Substitutions in a minibinder against a CPCC domain protein

The target was a cysteine-rich CPCC domain-containing protein from Hyphomonadaceae, and the binder was an 85-residue minibinder. All structures here were computed, and every effect on binding is a prediction rather than a measurement.

Target sequence: MFKRSTCQCCRLPTLLSSDGFEPCTVCGWDDTRLEDGLTPETAREHLLQNGPANQTAETALSNPARMELIAYAMSVLNGHEKLDSALLESLLLADEMAQDF

Starting binder: HREREIARINAELKRLKMRKLGKYMRVHDLFQQIAAIERAGGDSSGGQARIAQLDNEISVLYRQVLQIKKRIKILREQLRALQSQ

The two are predicted to dock like this:
Amino acid sequence: MFKRSTCQCCRLPTLLSSDGFEPCTVCGWDDTRLEDGLTPETAREHLLQNGPANQTAETALSNPARMELIAYAMSVLNGHEKLDSALLESLLLADEMAQDF
Amino acid sequence: HREREIARINAELKRLKMRKLGKYMRVHDLFQQIAAIERAGGDSSGGQARIAQLDNEISVLYRQVLQIKKRIKILREQLRALQSQ
Repeated sequence: MFKRSTCQCCRLPTLLSSDGFEPCTVCGWDDTRLEDGLTPETAREHLLQNGPANQTAETALSNPARMELIAYAMSVLNGHEKLDSALLESLLLADEMAQDF
Repeated sequence: HREREIARINAELKRLKMRKLGKYMRVHDLFQQIAAIERAGGDSSGGQARIAQLDNEISVLYRQVLQIKKRIKILREQLRALQSQ
């Protein structure tokens, strides 16, 4: 069965590969953050306190699928919802399909 | 000459983005098929075999999407370099 790889920061199964090719679409973590001295644990604390660094009002207005993905992911991370892998996958897919348009 | 190269890169980016979208649309369709099998009592051995086949196809499509994303990243870097001159 296909499984996404788990992001080190948000610990959600968001990655298409484990090779660090692209940033996590939910929290923005990638391996270049280690060169800046940021650990996944510190980044996760910031994520829980402030939400994802790459979320802006302009981004939310221009991409409803992204807003729904981020809202669900944060509700899971804050303990308000239990992770439903199928729902997360559908939200990730909707976000990916919307990004180029 | 630089303008021609920029136009070539932008045309290739558009083609790759359309291919990527087509693959994501197929993935969406395959997830819908899995959900339909599960609603129809997919706990049979035949239903589980079909779901496994669809899961394998999704895995192939996502690997293809990843390769397209890697090509797009290279082209975006080339485009940025041309536009910063």

The site brought together both ends of the target chain. A helix supplied E89, L93, E96 and M97, followed by a tail of Q99, D100 and F101. Loops near the N-terminus supplied M1, F2, R4, L16, S17, D19, F21 and E22. The binder's helix 1 lay along the target's helix and tail, while its helix 2 mainly faced the N-terminal loops. Each step modified the reference, meaning the best design up to that point, and was compared with it.

Step 1. For the binder carrying L21->I and Y62->R, predicted association was strongly disfavored relative to the reference, here the starting design. Binder L21 on helix 1 had rested against target M97 and F101. Binder Y62 on helix 2 had touched target F2, L16 and E89, and hydrogen-bonded to E89. The variant could not be placed reliably on the target, so there were no new contacts to interpret and neither substitution could be singled out.

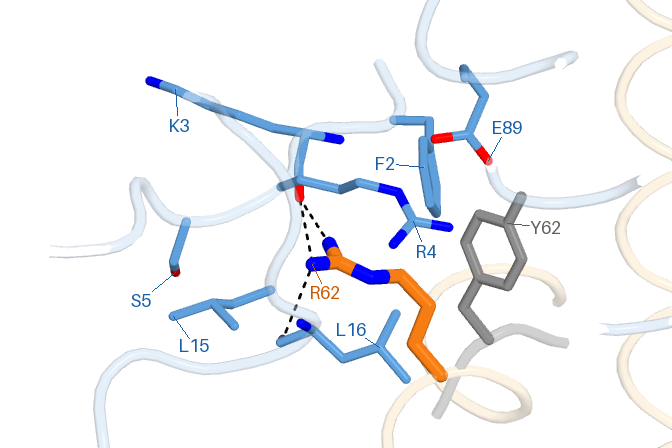
Y62->R near target F2, R4, L16 and E89, with the old side chain in gray, the new one in orange and target residues in blue. Only one of the repeated predictions is pictured each time, with dashes for its possible hydrogen bonds; the discussion ignores those that don't recur across predictions.

Step 2. M18->V with L21->Y was predicted to be binding-neutral. On helix 1, the shorter valine gave up the methionine's contact with target F101, while tyrosine kept the leucine's contacts with M97 and F101. Binder M25 also came against target M97. This patch apparently had room for an aromatic ring, but the pair offered no net advantage and was not kept.

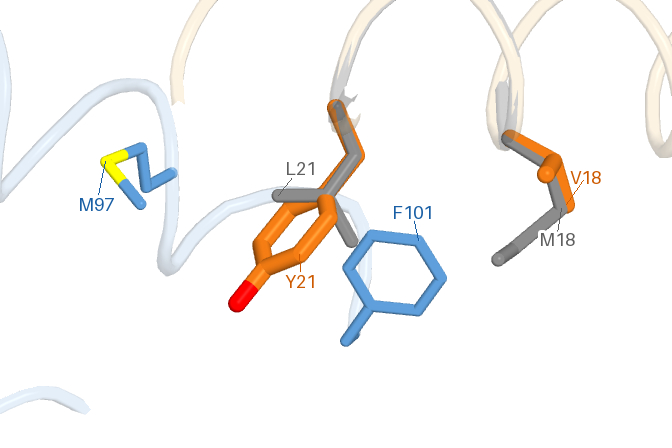
L21->Y and M18->V beside target M97 and F101.

Step 3. Engineered into the reference, L21->D and Y62->F loosened predicted binding. The aspartate only grazed target E96 and M97, putting a negative charge where leucine had met nonpolar side chains. Phenylalanine still touched target F2 and L16 but, lacking a hydroxyl, lost the bond to E89. Binder K17 gained contacts around the tail, while the K20 salt bridge to target D100 and the Y24 hydrogen bond to target E96 disappeared. Either substitution could have been costly.

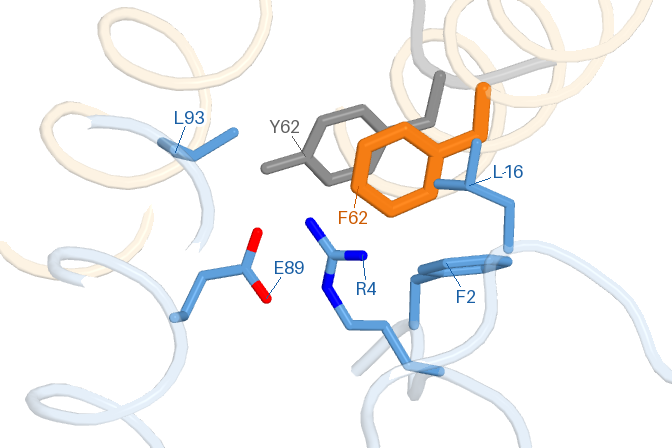
Y62->F among target F2, R4, L16, E89 and L93.

Step 4. With K69->E and K73->L on helix 2, predicted binding was flat against the reference. Binder K69 had formed salt bridges with target E22 and E96, and the glutamate instead brought a like charge close to E96. Leucine at 73 preserved the contact with target F21. New contacts, including binder H28 with target M97 and binder V65 with target L16, may have offset the unfavorable charge, although others were lost. The contacts did not fully explain the tolerance, and the reference stood.

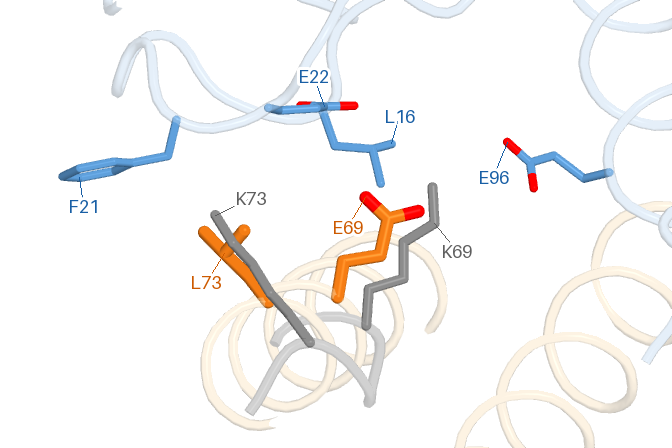
K69->E and K73->L near target L16, F21, E22 and E96.

Step 5. With L21->N and Y24->K installed, the design was predicted to be an inferior binder. Asparagine left target M97 and F101 for D100, and binder M18 also lost F101. On the same helix, lysine at 24 still touched target L93 and M97 and replaced the tyrosine's hydrogen bond to E96 with a salt bridge. That charge pair was not enough, perhaps because the two substitutions together covered less of the nonpolar surface.

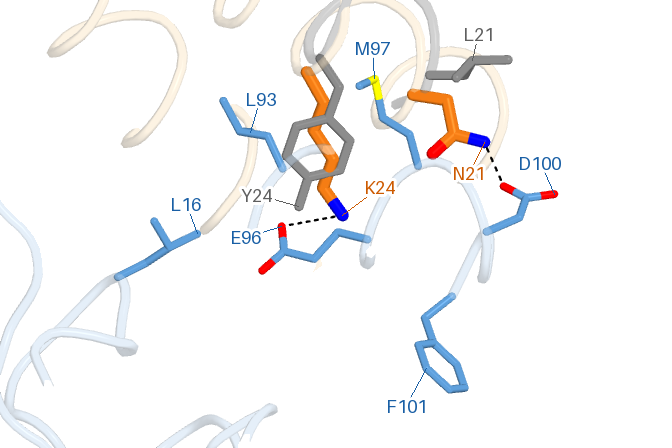
Y24->K and L21->N near target L93, E96, M97, D100 and F101.

Step 6. For the binder carrying K70->V and K73->G, modelled association was disfavored relative to the reference. Both lysines had lain against target F21, and K70 had formed a salt bridge with target D19. Neither replacement held a lasting contact, and binder L66 and K69 also came away from F21. Gains around binder Y62 did not compensate. The long lysines probably mattered for their hydrocarbon stems as well as their charge, and glycine may also have weakened the helix.

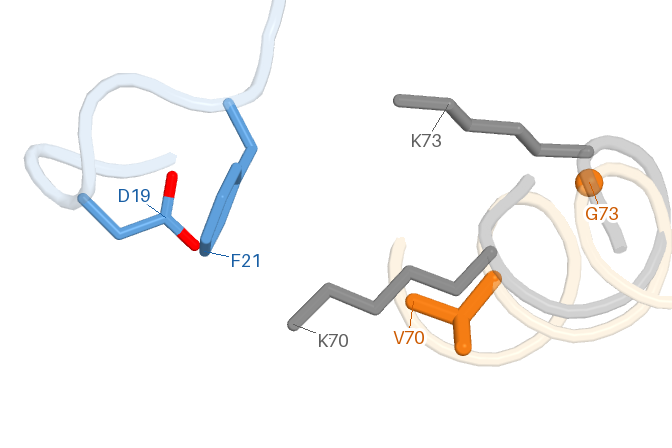
K70->V and K73->G opposite target D19 and F21.

Step 7. L66->I was a predicted gain for binding. On helix 2, leucine had touched only target F21, whereas isoleucine reached L16 and S17 as well. Binder S59 gained a hydrogen bond to the backbone of target F2, and binder K73 stopped leaning on F21, though it bonded to that residue's backbone. The two side chains are isomers, so branching closer to the backbone probably fitted this loop better. The I66 design became the reference.

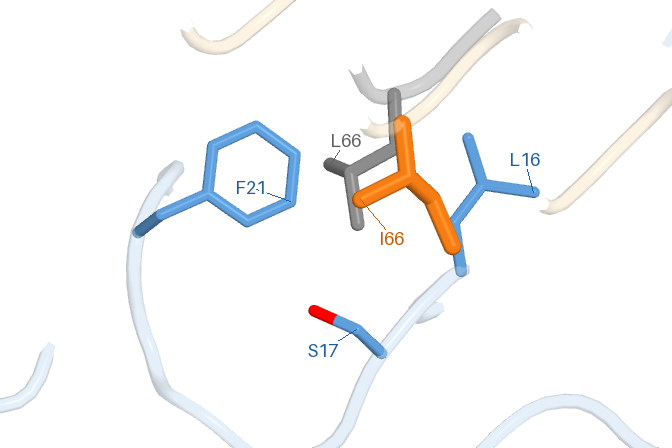
L66->I against target L16, S17 and F21.

Step 8. Introducing Y62->L and K73->Y greatly loosened predicted binding. Leucine at 62 retained only target F2, losing L16 and the hydrogen bond to E89. Tyrosine at 73 found no stable partner, where lysine had bonded to the backbone of target F21. Since K73 had been replaced without net cost in step 4, position 62 was the likelier cause, though the pair did not establish that.

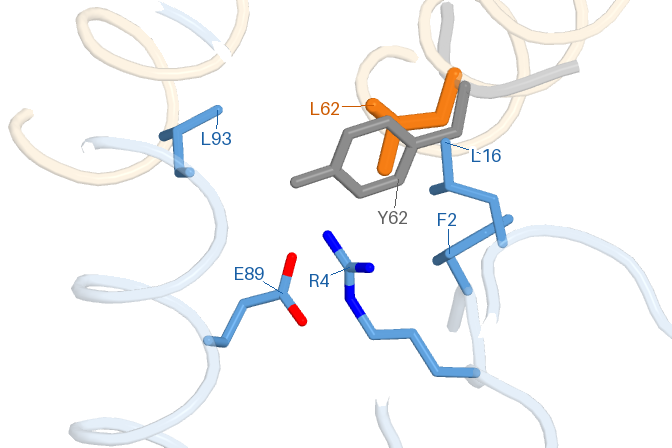
Y62->L among target F2, R4, L16, E89 and L93.

Step 9. K70->E sent predicted binding sharply down against the reference. The binder lost its salt bridge to target D19 and the accompanying contact with F21, and the glutamate engaged nothing consistently. Binder K69 also lost target L16, and binder K73 lost its bond to the F21 backbone. This lone substitution showed that position 70 was sensitive, most likely because a negative charge opposite D19 unsettled the neighboring contacts too.

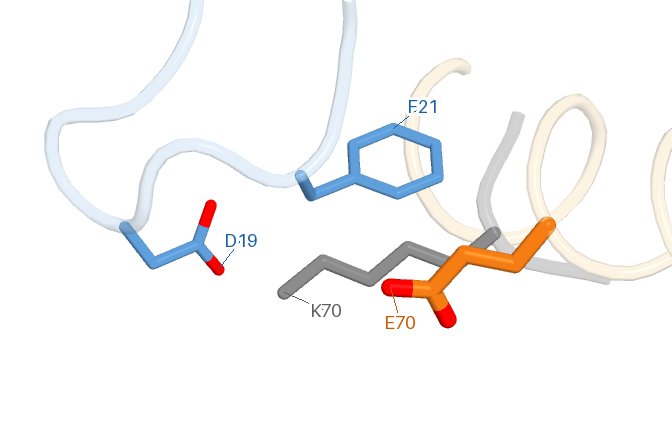
K70->E opposite target D19 and F21.

Step 10. With Y62->K and K70->L installed, the design was expected to be an inferior binder. Lysine at 62 exchanged the tyrosine's contacts for a hydrogen bond to the backbone of target K3, and leucine at 70 left target D19 and F21 for P23. The whole binder settled differently: its L21 came off target M97, and its V27 and H28 came off L93. A new salt bridge from binder K20 to target E96 did not make up the difference.

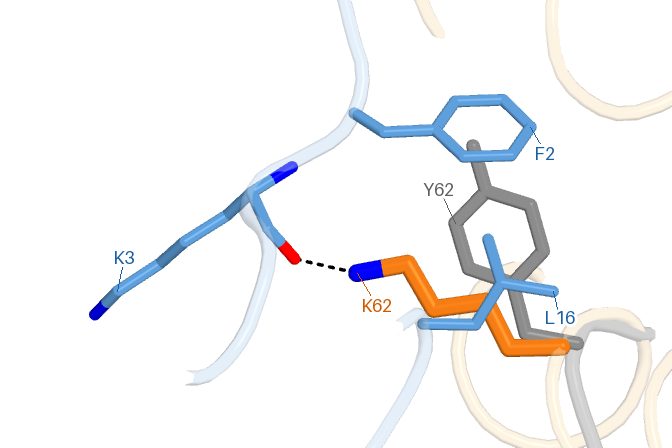
Y62->K near target F2, K3 and L16, with the old binder superimposed on the new pose.

Step 11. For the binder carrying L21->F, predicted association was on par with the reference. The new phenylalanine lay against target M97 and F101, just as leucine had. Like the tyrosine of step 2, the larger ring was accommodated without finding another partner, and leucine was retained.

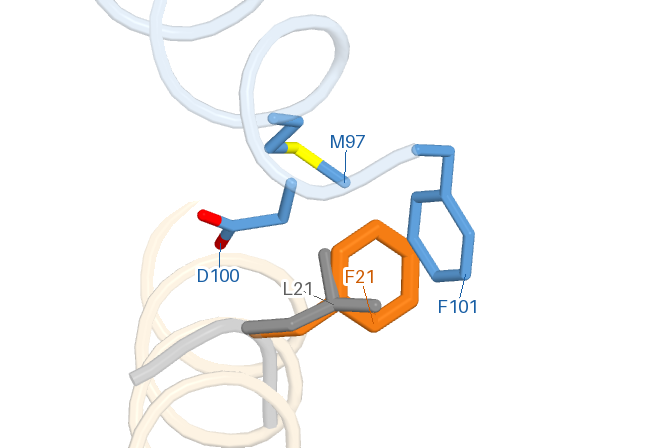
L21->F beside target M97, D100 and F101.

Step 12. F31->Y with I72->M was a predicted gain for binding. On helix 1, tyrosine kept the phenylalanine's contacts with target E89 and L93, added M1, and hydrogen-bonded to E89 and the backbone of F2. Binder D55 gained a bond to the target M1 backbone and binder Y62 one to target R4, while the S59 bond to target F2 lapsed. Position 72 on helix 2 had no persistent target contact with either residue. A hydroxyl linking the target's helix to its N-terminus was a plausible explanation, but it was not tested alone. Both substitutions entered the reference.

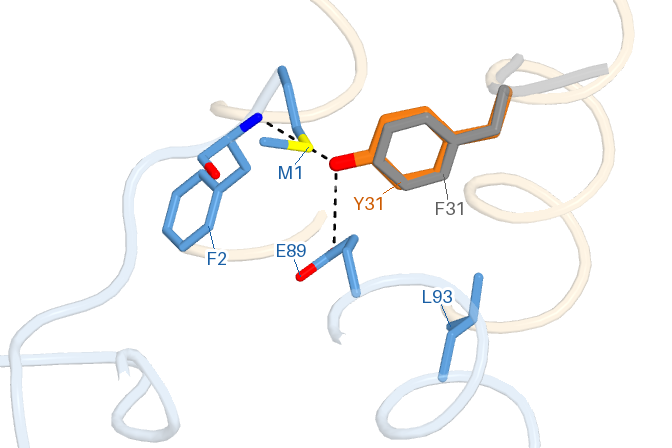
F31->Y among target M1, F2, E89 and L93.

Step 13. Engineered into the reference, L21->K preserved predicted binding. Where leucine had touched target M97, lysine hydrogen-bonded to that residue's backbone and lay against F101. Binder Y24 lost its contact with M97. A long, flexible side chain could apparently supply both nonpolar surface and a polar tip here, but the exchange was even and was not adopted.

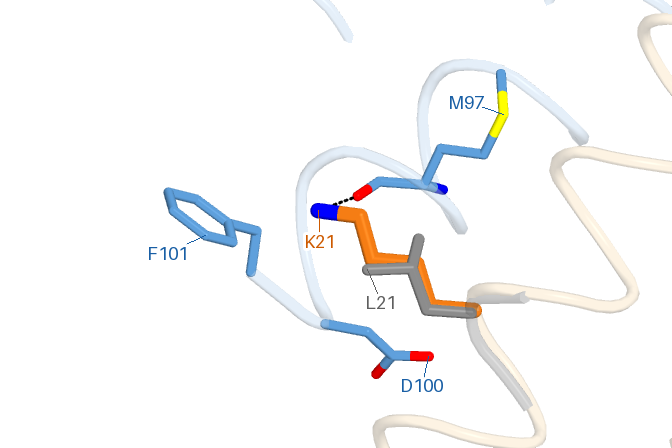
L21->K beside target M97, D100 and F101.

Step 14. With K20->F and Y31->V on helix 1, predicted binding fell far below the reference. Phenylalanine at 20 made fuller contact with target E96 than lysine had. Valine at 31 retained only target M1, losing E89, L93 and both hydrogen bonds. Binder Y24 lost its bond to target E96, and binder Y62 its bond to R4. This fitted an important role for Y31, although a nonpolar ring beside acidic E96 may have contributed.

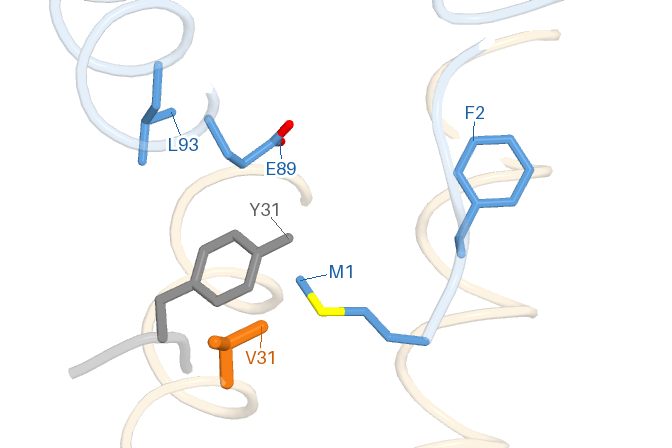
Y31->V among target M1, F2, E89 and L93.

Step 15. With E77->R installed, the design was predicted to be an equivalent binder. Neither side chain at this helix 2 position made sustained contact with the target. Added positive charge away from the interface brought no evident benefit despite the acidic site, and E77 stayed.

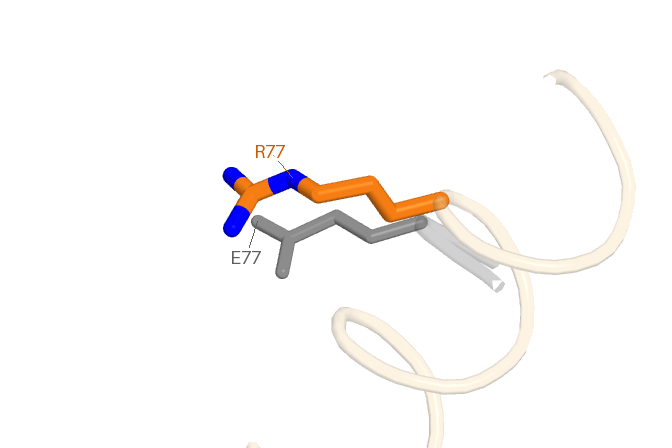
E77->R, with no target residue near enough to be drawn.

Step 16. For the binder carrying D55->E, computed association matched the reference. Glutamate kept this helix 2 position's hydrogen bond to the backbone of target M1, and the longer side chain also rested against M1. Either acid seemed able to serve the end of the target chain, and aspartate remained.

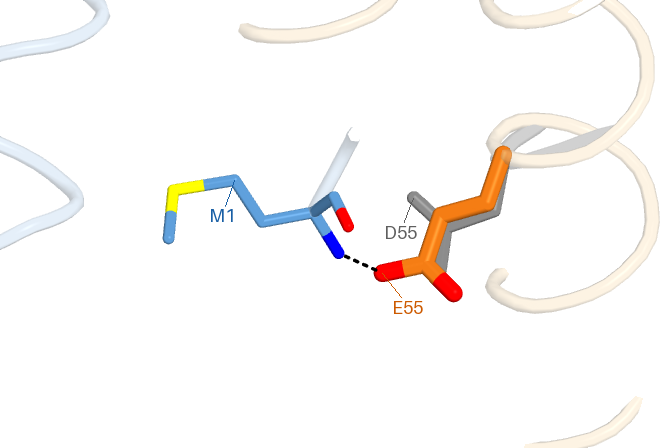
D55->E beside target M1.

Step 17. K17->F with M25->F was a predicted gain for binding. On helix 1, phenylalanine at 17 gave up the lysine's hydrogen bond to the target D100 backbone but lay against both D100 and F101. Phenylalanine at 25 met target M97 squarely, where methionine had only brushed it. Binder L13 and K14 also closed on target F101, while binder Y24 lost its bond to E96 and its contact with M97. Better nonpolar coverage probably outweighed the lost hydrogen bonds, though the two contributions could not be separated. Both were carried forward.

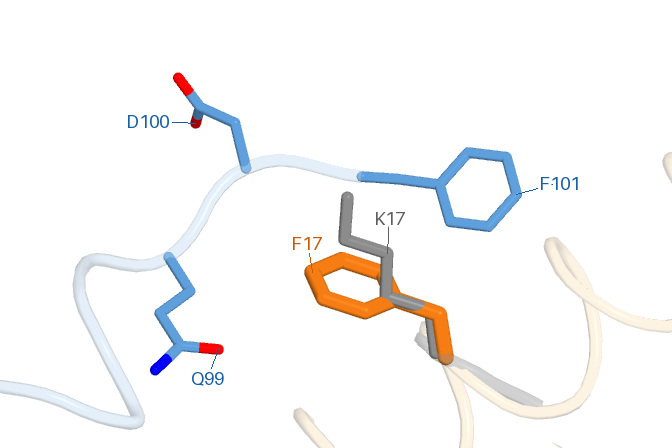
K17->F beside target Q99, D100 and F101.

Step 18. Introducing L13->Y left predicted binding essentially unchanged. Near the start of helix 1, tyrosine touched target F101 as leucine had, and its hydroxyl gained no target partner. Leucine apparently supplied enough surface at this edge of the interface, and it was kept.

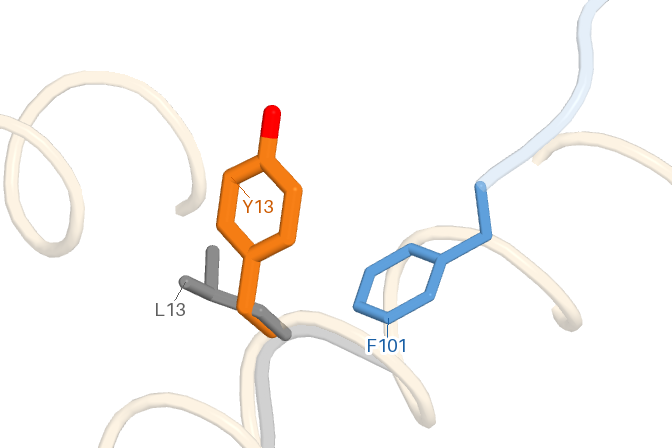
L13->Y beside target F101.

Step 19. With F17->R and Y62->V, predicted binding dropped steeply against the reference. Arginine stayed by target D100 but lost F101, as did binder L13 and K14. Valine kept only target F2, giving up L16 and the hydrogen bonds to R4 and E89. New salt bridges from binder K20 to target E96 and D100 did not rescue the design. Two separate regions were disrupted, so the loss could not be assigned to one.

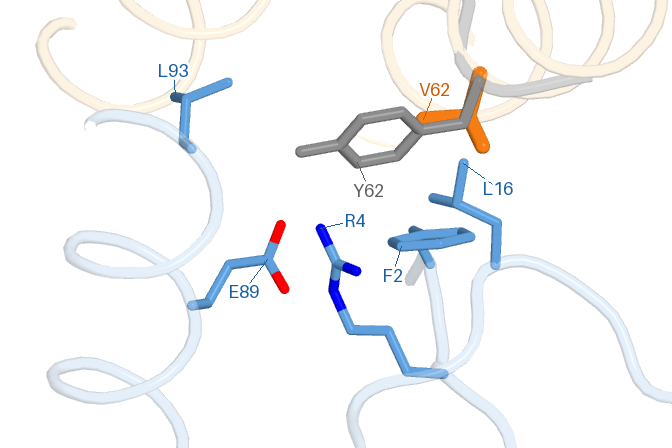
Y62->V among target F2, R4, L16, E89 and L93.

The best design was the one from step 17, combining K17->F, M25->F, F31->Y, L66->I and I72->M. Its interface was modelled with confidence, and it was predicted to bind far better than the starting design.

Final binder: HREREIARINAELKRLFMRKLGKYFRVHDLYQQIAAIERAGGDSSGGQARIAQLDNEISVLYRQVIQIKKRMKILREQLRALQSQ

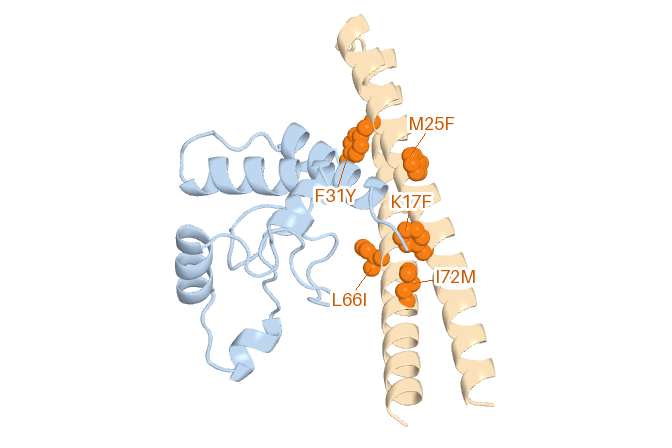
The final complex, with the target in pale blue, the binder in pale orange and side chains that differ from the start as orange spheres.

For this target, the predictions favored tyrosines at binder positions 31 and 62, whose rings met nonpolar residues while their hydroxyls bonded to target E89 and to the F2 backbone or R4. Every variant replacing either tyrosine fared worse, although each carried a second substitution. The clearest individual preferences were on helix 2: isoleucine over leucine at 66, against target L16 and F21, and lysine over glutamate at 70, opposite target D19.

Along helix 1, the predictions favored nonpolar coverage of target L93, M97 and F101, supplied by the binder's F17 and F25 together with L13, K14, L21, Y24, V27 and H28. Binder position 21 accepted leucine, aromatics or lysine, whereas isoleucine, aspartate and asparagine appeared only in losing pairs. Positions 13, 55 and 77 tolerated the alternatives tried, as did 69 and 73 when changed together. The changes to avoid, on these predictions, were a negative charge facing target D19, removal of the binder's Y31 or Y62, and reliance on new salt bridges to make up for lost nonpolar contact.